A nanobody against a SiaC family protein, mutation by mutation

The surface this nanobody covers runs along a helix, through the loop after it and onto a strand, mixing hydrophobic side chains with charged ones. It belongs to a SiaC family regulatory phosphoprotein domain-containing protein from a Bacteroidota bacterium.

Target sequence: MNVLKIDSTDDSPSIYLDAENLVFKIHGVSIPENANATFLPVIEWIDNYCNDIDTLKCEFFFQYLSSSTHTVLFHLLQKLEDLYKKGKNYSILWCYEKPDEDMLKTGINFSGILDIPFEFEPKD

Starting nanobody: QVQLVESGGGLVQPGGSLRLSCAASGFSINTNAMSWVRQAPGEGFEWVSSINRDGITRDGDSAKGRFTTSRDDAKNTLYLQMSNLQPEDTGVYYCATFYIDDGGDPDLSWGQGTQVTVSS

This is the structural model for those sequences.
Amino acid sequence: MNVLKIDSTDDSPSIYLDAENLVFKIHGVSIPENANATFLPVIEWIDNYCNDIDTLKCEFFFQYLSSSTHTVLFHLLQKLEDLYKKGKNYSILWCYEKPDEDMLKTGINFSGILDIPFEFEPKD
Amino acid sequence: QVQLVESGGGLVQPGGSLRLSCAASGFSINTNAMSWVRQAPGEGFEWVSSINRDGITRDGDSAKGRFTTSRDDAKNTLYLQMSNLQPEDTGVYYCATFYIDDGGDPDLSWGQGTQVTVSS
Repeated sequence: MNVLKIDSTDDSPSIYLDAENLVFKIHGVSIPENANATFLPVIEWIDNYCNDIDTLKCEFFFQYLSSSTHTVLFHLLQKLEDLYKKGKNYSILWCYEKPDEDMLKTGINFSGILDIPFEFEPKD
Repeated sequence: QVQLVESGGGLVQPGGSLRLSCAASGFSINTNAMSWVRQAPGEGFEWVSSINRDGITRDGDSAKGRFTTSRDDAKNTLYLQMSNLQPEDTGVYYCATFYIDDGGDPDLSWGQGTQVTVSS
């Protein structure tokens, strides 16, 4: 069973995906030089494993997102939405630091154009 | 252009009820997920609830069991029915959504808010 675990850096988030334990967590700062390369392993993991996963709450908790990360993240979220539209019990948990108005707004922006359900969790 | 106008706030006593409205223009509200967000004085923003394009609602912990989000597609209006209000519910309530403009600039449509004050 494949587990994708990547530790955070100063400019890239931590990634912990586990198909057996139904874990999907991406946390931290995302200002990488190449956002596509940073998130490609996540996209490949989704392609390789999520057709066999019927229920998944995908957790995102960012302190900062670059504009290039916004674009890549939207494509990643669309892939999760495709699974939701096939009838799978998929949802997005968008966490944000309570004072971070911009991060909450970012999550609401994505939820406004996607059909996959979003929940928002303020962090103190 | 997209506009969201919140209304229905006011002063109520603890245990009271209010219904907030969010009149939308420039887009059809059933094409977007819509959210209610609030900000207490001196605090950060707290998500209250959302309704997706299919009409399915999700509630934050503070809203569960007390608030109901709904929309009227014919009136292009989002509602928040609040009951059993407590002083902790005091704040400015905003409705929010995302729209895709033709120019490619990201724009969050966020109303000016409506004040809810719960005090004796």

All structures and binding outcomes here come from computer prediction rather than measurement. Residues are numbered sequentially along each chain, not by an antibody scheme. Each variant is built on, and compared with, the baseline, the best design so far.

What does S35W do in CDR1, where the binder's Ser35 grazes the target's Ile108 and Phe120? Predicted affinity falls. The variant has no reliable binding pose, perhaps because tryptophan is too bulky for the space.

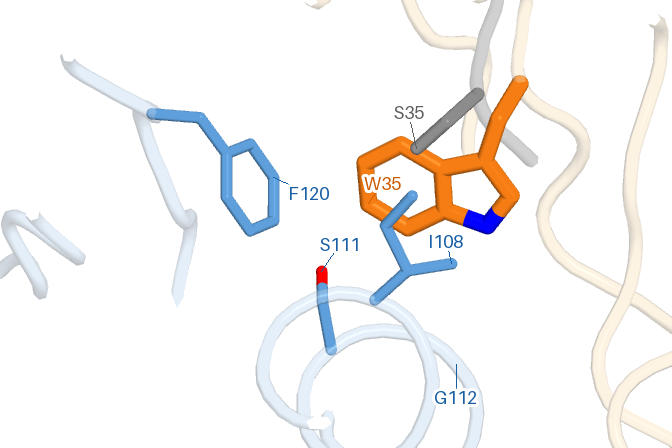
S35W beside target Ile108, Ser111, Gly112 and Phe120, with the old side chain gray, the new one orange and the target's residues blue. In every panel, a dashed line is a polar contact in that particular model; the description keeps to bonds found in a majority of the models.

How does R58K fare in CDR2, where Arg58 lies against target Pro117 and forms a salt bridge with Glu119? It is predicted to weaken binding, and no dependable pose emerges. Lysine keeps the charge, so arginine's reach and flat, hydrogen-bonding tip may matter too.

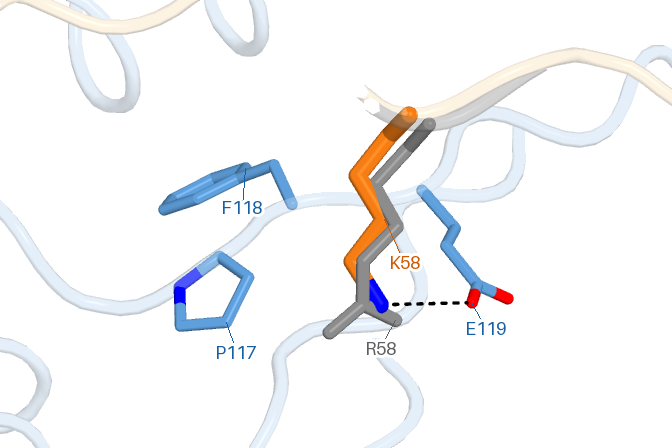
R58K with target Pro117, Phe118 and Glu119.

What about I56L, at a CDR2 residue that only brushes target Tyr84? Predicted affinity is about unchanged, and the baseline stays. Leucine makes no steady contact and the binder's Ala96 loses its packing on target Ile108, but neither seems to matter much.

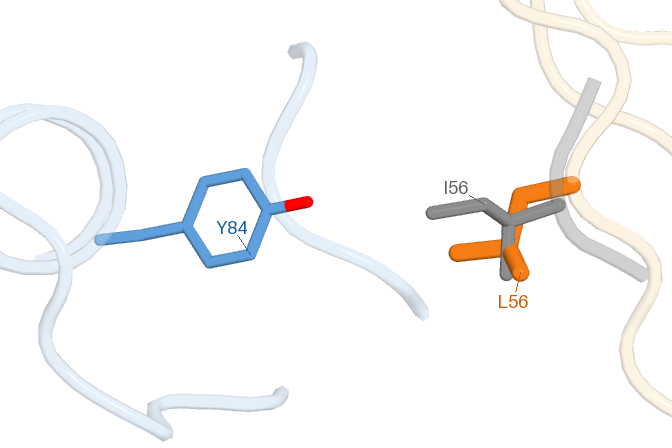
I56L near target Tyr84.

What happens with R53I? Arg53, in CDR2, hydrogen-bonds to the target's Ile113 backbone and pairs with Asp115. The mutation is predicted to weaken binding and leaves the pose uncertain. Isolecuine's side chain cannot hydrogen-bond, which probably suits this acidic spot poorly.

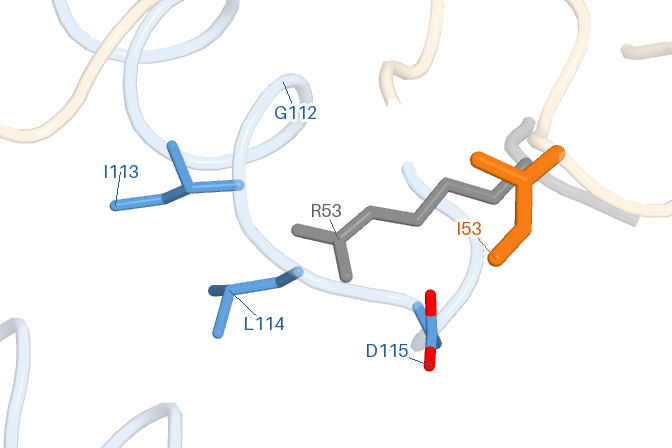
R53I, laid onto the earlier design's pose, with target Gly112, Ile113, Leu114 and Asp115.

How does the interface respond to N32F, at a CDR1 asparagine in faint contact with target Gly112? Predicted affinity rises, and this becomes the baseline. Phe32 settles on Gly112 and Ile113, although the binder's Val37 stops packing against target Leu104. Glycine leaves the helix surface exposed, and a flat ring likely covers both it and the neighboring isoleucine well.

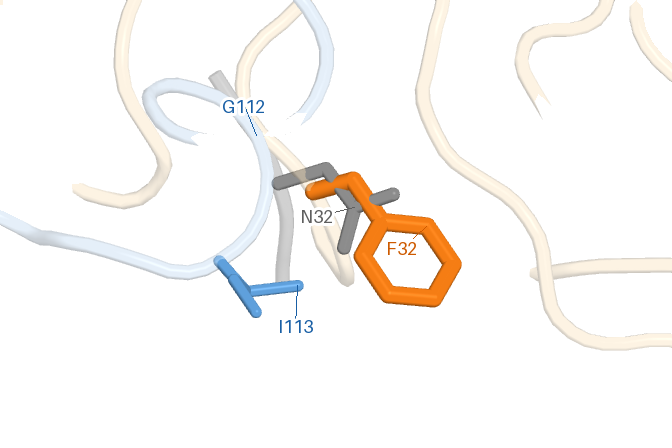
N32F with target Gly112 and Ile113.

And F98G, in CDR3, where Phe98 rests on target Asn109 and Ile113? This is predicted to strengthen binding greatly, and it is carried forward. Gly98 makes only light contact with Ile108, Asn109, Gly112 and Ile113. The ring may have crowded the helix, or glycine may let the loop bend more comfortably.

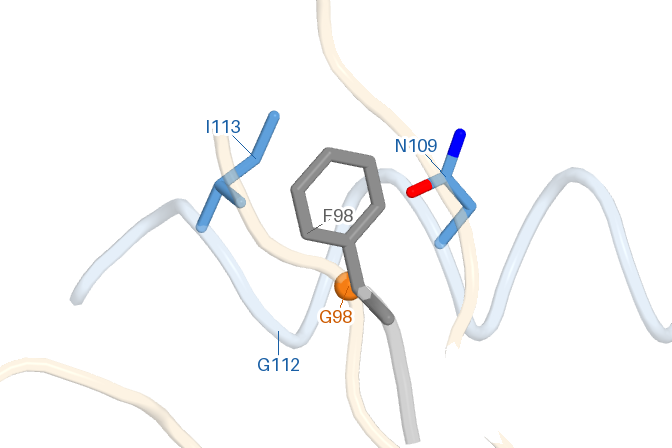
F98G with target Asn109, Gly112 and Ile113.

Next door, Tyr99 skims target Asn109 and Ile113, so what does Y99D do? Predicted affinity drops. Aspartate skims the same two residues, so the contacts offer no explanation, though a charge beside hydrophobic Ile113 could be unfavorable.

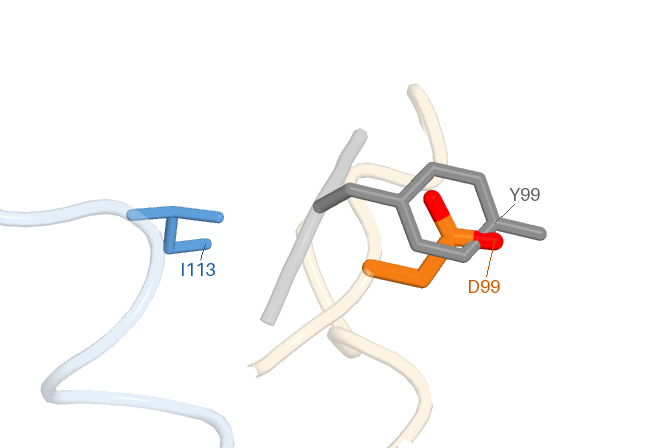
Y99D near target Ile113.

What comes of R53T + R58H + G98A? In the baseline, Arg53 pairs with target Asp115 while sitting near the like-charged Lys85, Arg58 pairs with Glu119, and Gly98 lies lightly on the helix. The combination is predicted to weaken binding. Both salt bridges go: Thr53 hardly reaches Asp115, and His58 keeps only Pro117. Ala98 packs against Asn109 and Gly112, and the binder's Trp47 gains a backbone hydrogen bond to target Tyr96. The lost bridges are a plausible cause, but no one mutation can be blamed.

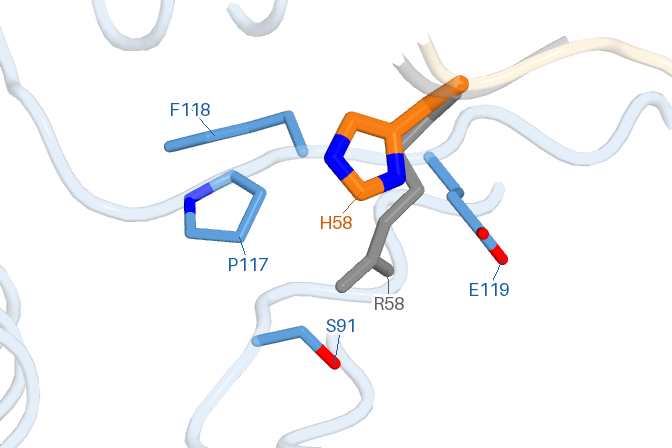
R58H with target Ser91, Pro117, Phe118 and Glu119.

What is the effect of D107E, at a CDR3 aspartate with no lasting target contact? Predicted affinity falls. Glu107 forms a backbone hydrogen bond to target Asn109, and the bond from Trp47 to target Tyr96 appears again. These added contacts do not account for the decline.

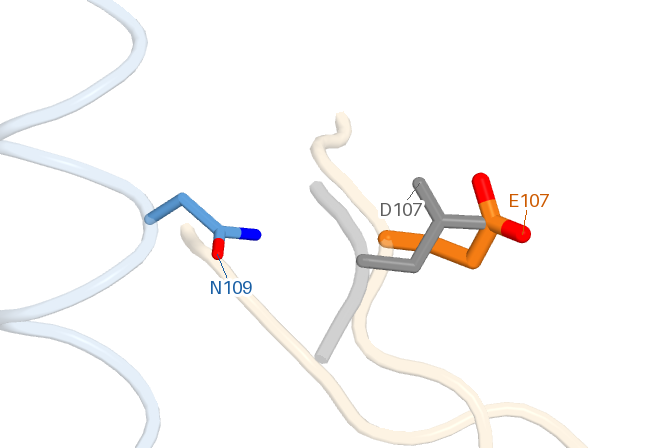
D107E near target Asn109.

How does A33T + R53T + D107E turn out? Ala33, in CDR1, sits on target Gly112 with a backbone-to-backbone hydrogen bond, Arg53 bridges to Asp115, and Asp107 has no steady partner. Together the mutations are predicted to strengthen binding, and all three enter the baseline. Thr33 keeps the Gly112 bond, packs on Ser111 and Gly112, and hydrogen-bonds to the backbones of Ser111 and Leu114. Thr53 hydrogen-bonds to Asp115 through both backbone and side chain, and the repulsion from Lys85 is gone. The binder's Asn52 now also packs against Asp115, while Glu107 only grazes Asn109. Short polar side chains seem to suit the end of the helix and its loop, though the credit belongs to the set.

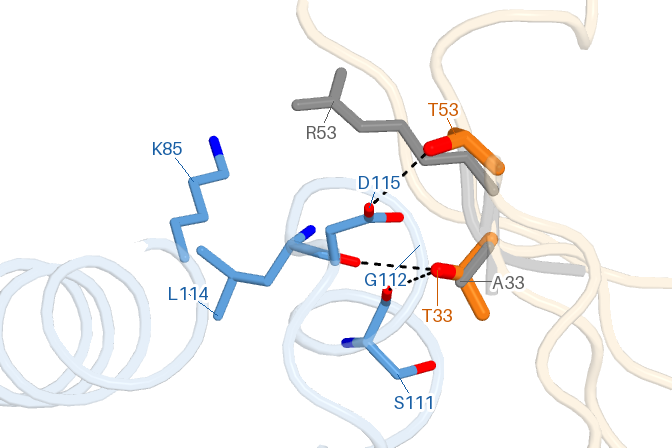
A33T and R53T with target Lys85, Ser111, Gly112, Leu114 and Asp115.

What follows from N52Y + A96L + L108V? Asn52 hydrogen-bonds to target Tyr84 and the Asp115 backbone, while in CDR3 Ala96 brushes Ile108 and Leu108 lies on Lys105 and Asn109. Predicted affinity falls sharply, and the nanobody takes a different pose. Tyr52 now hydrogen-bonds to target His70 and Thr106, Leu96 meets Asn109 and Ile113, and Val108 meets Ile108 and Gly112. The larger residues may not fit the earlier arrangement, but their effects cannot be separated.

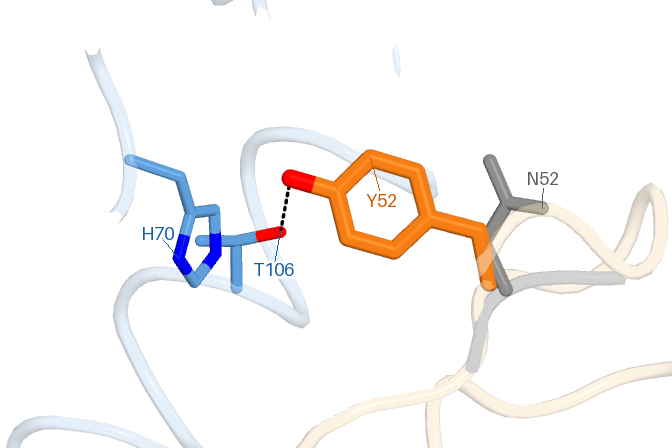
N52Y with target His70 and Thr106, the old binder laid onto the new pose.

What does R58D make of the spot where Arg58 contacts target Pro117 and Glu119? It is predicted to weaken binding. Asp58 puts a negative charge beside Glu119, and repulsion in place of a salt bridge likely outweighs new packing between the binder's Phe45 and target Leu104.

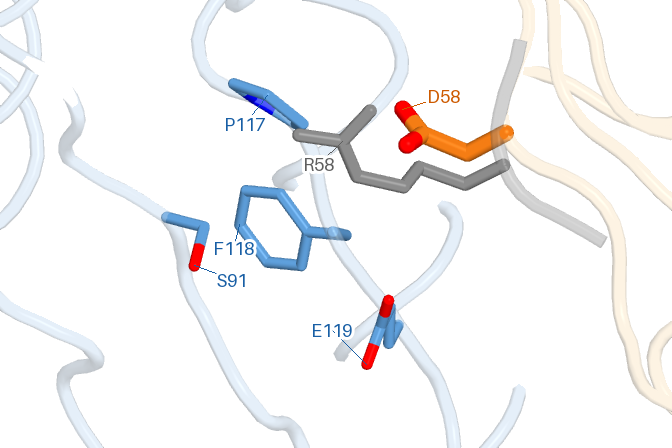
R58D with target Ser91, Pro117, Phe118 and Glu119.

How about S50A, at a CDR2 serine just touching target Phe120? Predicted affinity goes down. Alanine has no steady target contact, but so small a loss hardly explains the result; the hydroxyl might help shape the binder itself.

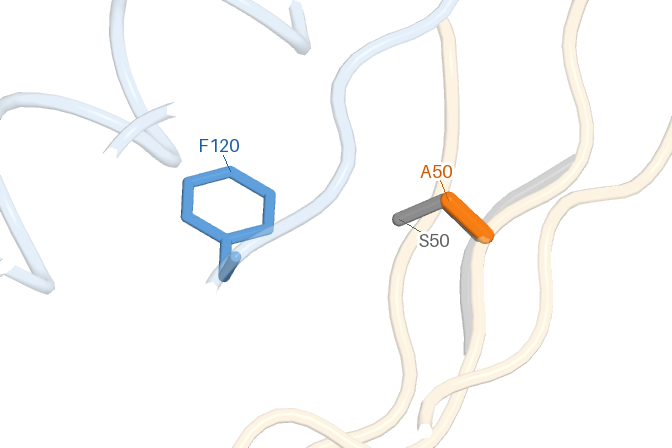
S50A near target Phe120.

Where does T33Y lead, given Thr33's hydrogen bonds to the backbones of target Ser111, Gly112 and Leu114? It is predicted to weaken binding severely. Tyr33 spreads over Ser111, Leu114, Asp115 and Pro117 and bonds to the Asp115 backbone, and Trp47 bonds to target Tyr96. However, threonine's bonds vanish, and the binder's Asn52 loses both Tyr84 and Asp115. The ring probably displaces a close-fitting polar network.

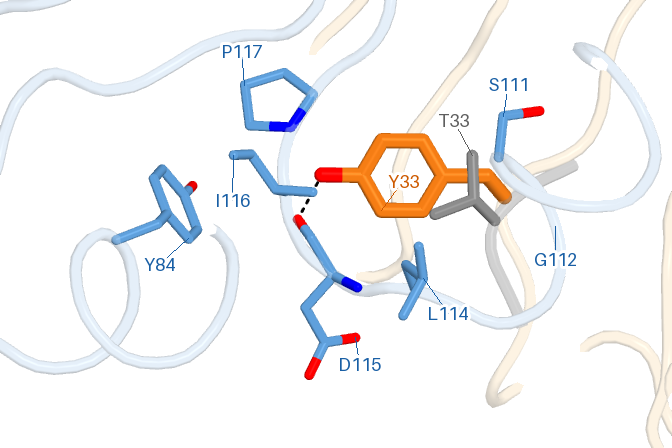
T33Y with target Tyr84, Ser111, Gly112, Leu114, Asp115, Ile116 and Pro117.

What happens with G98D, where glycine lies lightly on target Ile108, Asn109, Gly112 and Ile113? Predicted affinity plunges, and no trustworthy pose is found. Aspartate would bring both bulk and charge to a largely hydrophobic patch that seems to have little room.

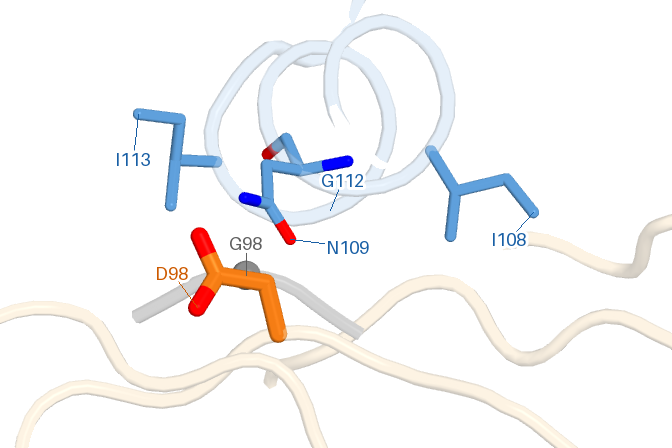
G98D with target Ile108, Asn109, Gly112 and Ile113.

What does F32L + S50F + I100V do? Phe32 covers target Gly112 and Ile113, Ser50 brushes Phe120, and Ile100 in CDR3 leans on Ile113. The set is predicted to weaken binding greatly. Leu32 scarcely reaches Gly112, Phe50 presses on Ser111, Pro117 and Phe118, and Val100 still meets Ile113. Lost coverage at 32 and crowding at 50 could each contribute.

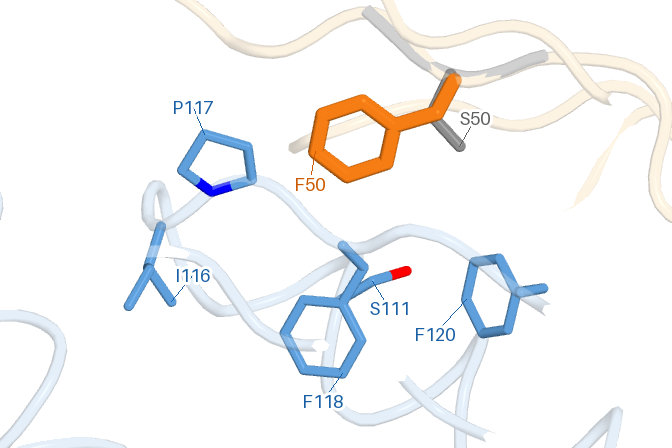
S50F with target Ser111, Ile116, Pro117, Phe118 and Phe120.

The best design overall carries N32F + A33T + R53T + F98G + D107E. It is predicted to bind far more strongly than the start, with a confidently modelled interface.

Final nanobody: QVQLVESGGGLVQPGGSLRLSCAASGFSINTFTMSWVRQAPGEGFEWVSSINTDGITRDGDSAKGRFTTSRDDAKNTLYLQMSNLQPEDTGVYYCATGYIDDGGDPELSWGQGTQVTVSS

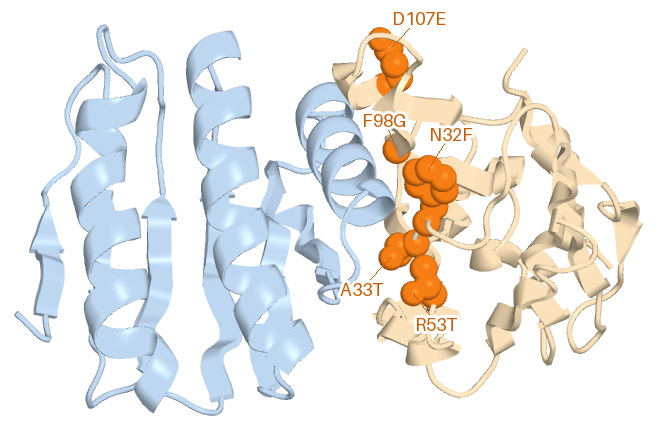
The final complex, with the target pale blue, the binder pale orange and the side chains that differ from the start as orange spheres.

Against the target's helix, the predictions favor an aromatic ring at binder position 32, covering Gly112 and Ile113, and glycine at 98. The binder's Ile100 also rests on Ile113, while its Leu108 and framework Phe45 and Trp110 gather around target Lys105. At the helix end and loop, they favor compact hydrogen-bonding residues: Thr33 for the exposed backbone, Asn52 for Tyr84 and Asp115, and Thr53 for Asp115, with the two threonines supported only as part of a set. On the strand, they favor Arg58 paired with target Glu119, alongside framework Trp47 on Glu119 and Phe120. Ser50 and Tyr99 are worth keeping in the binder despite their faint contacts.

The predictions argue against large rings at 33, 35 and 98, isoleucine at 53, lysine at 58, and aspartate at 58, 98 or 99. In these models, a snug fit with well-matched polar groups appears to count for more than added contacts.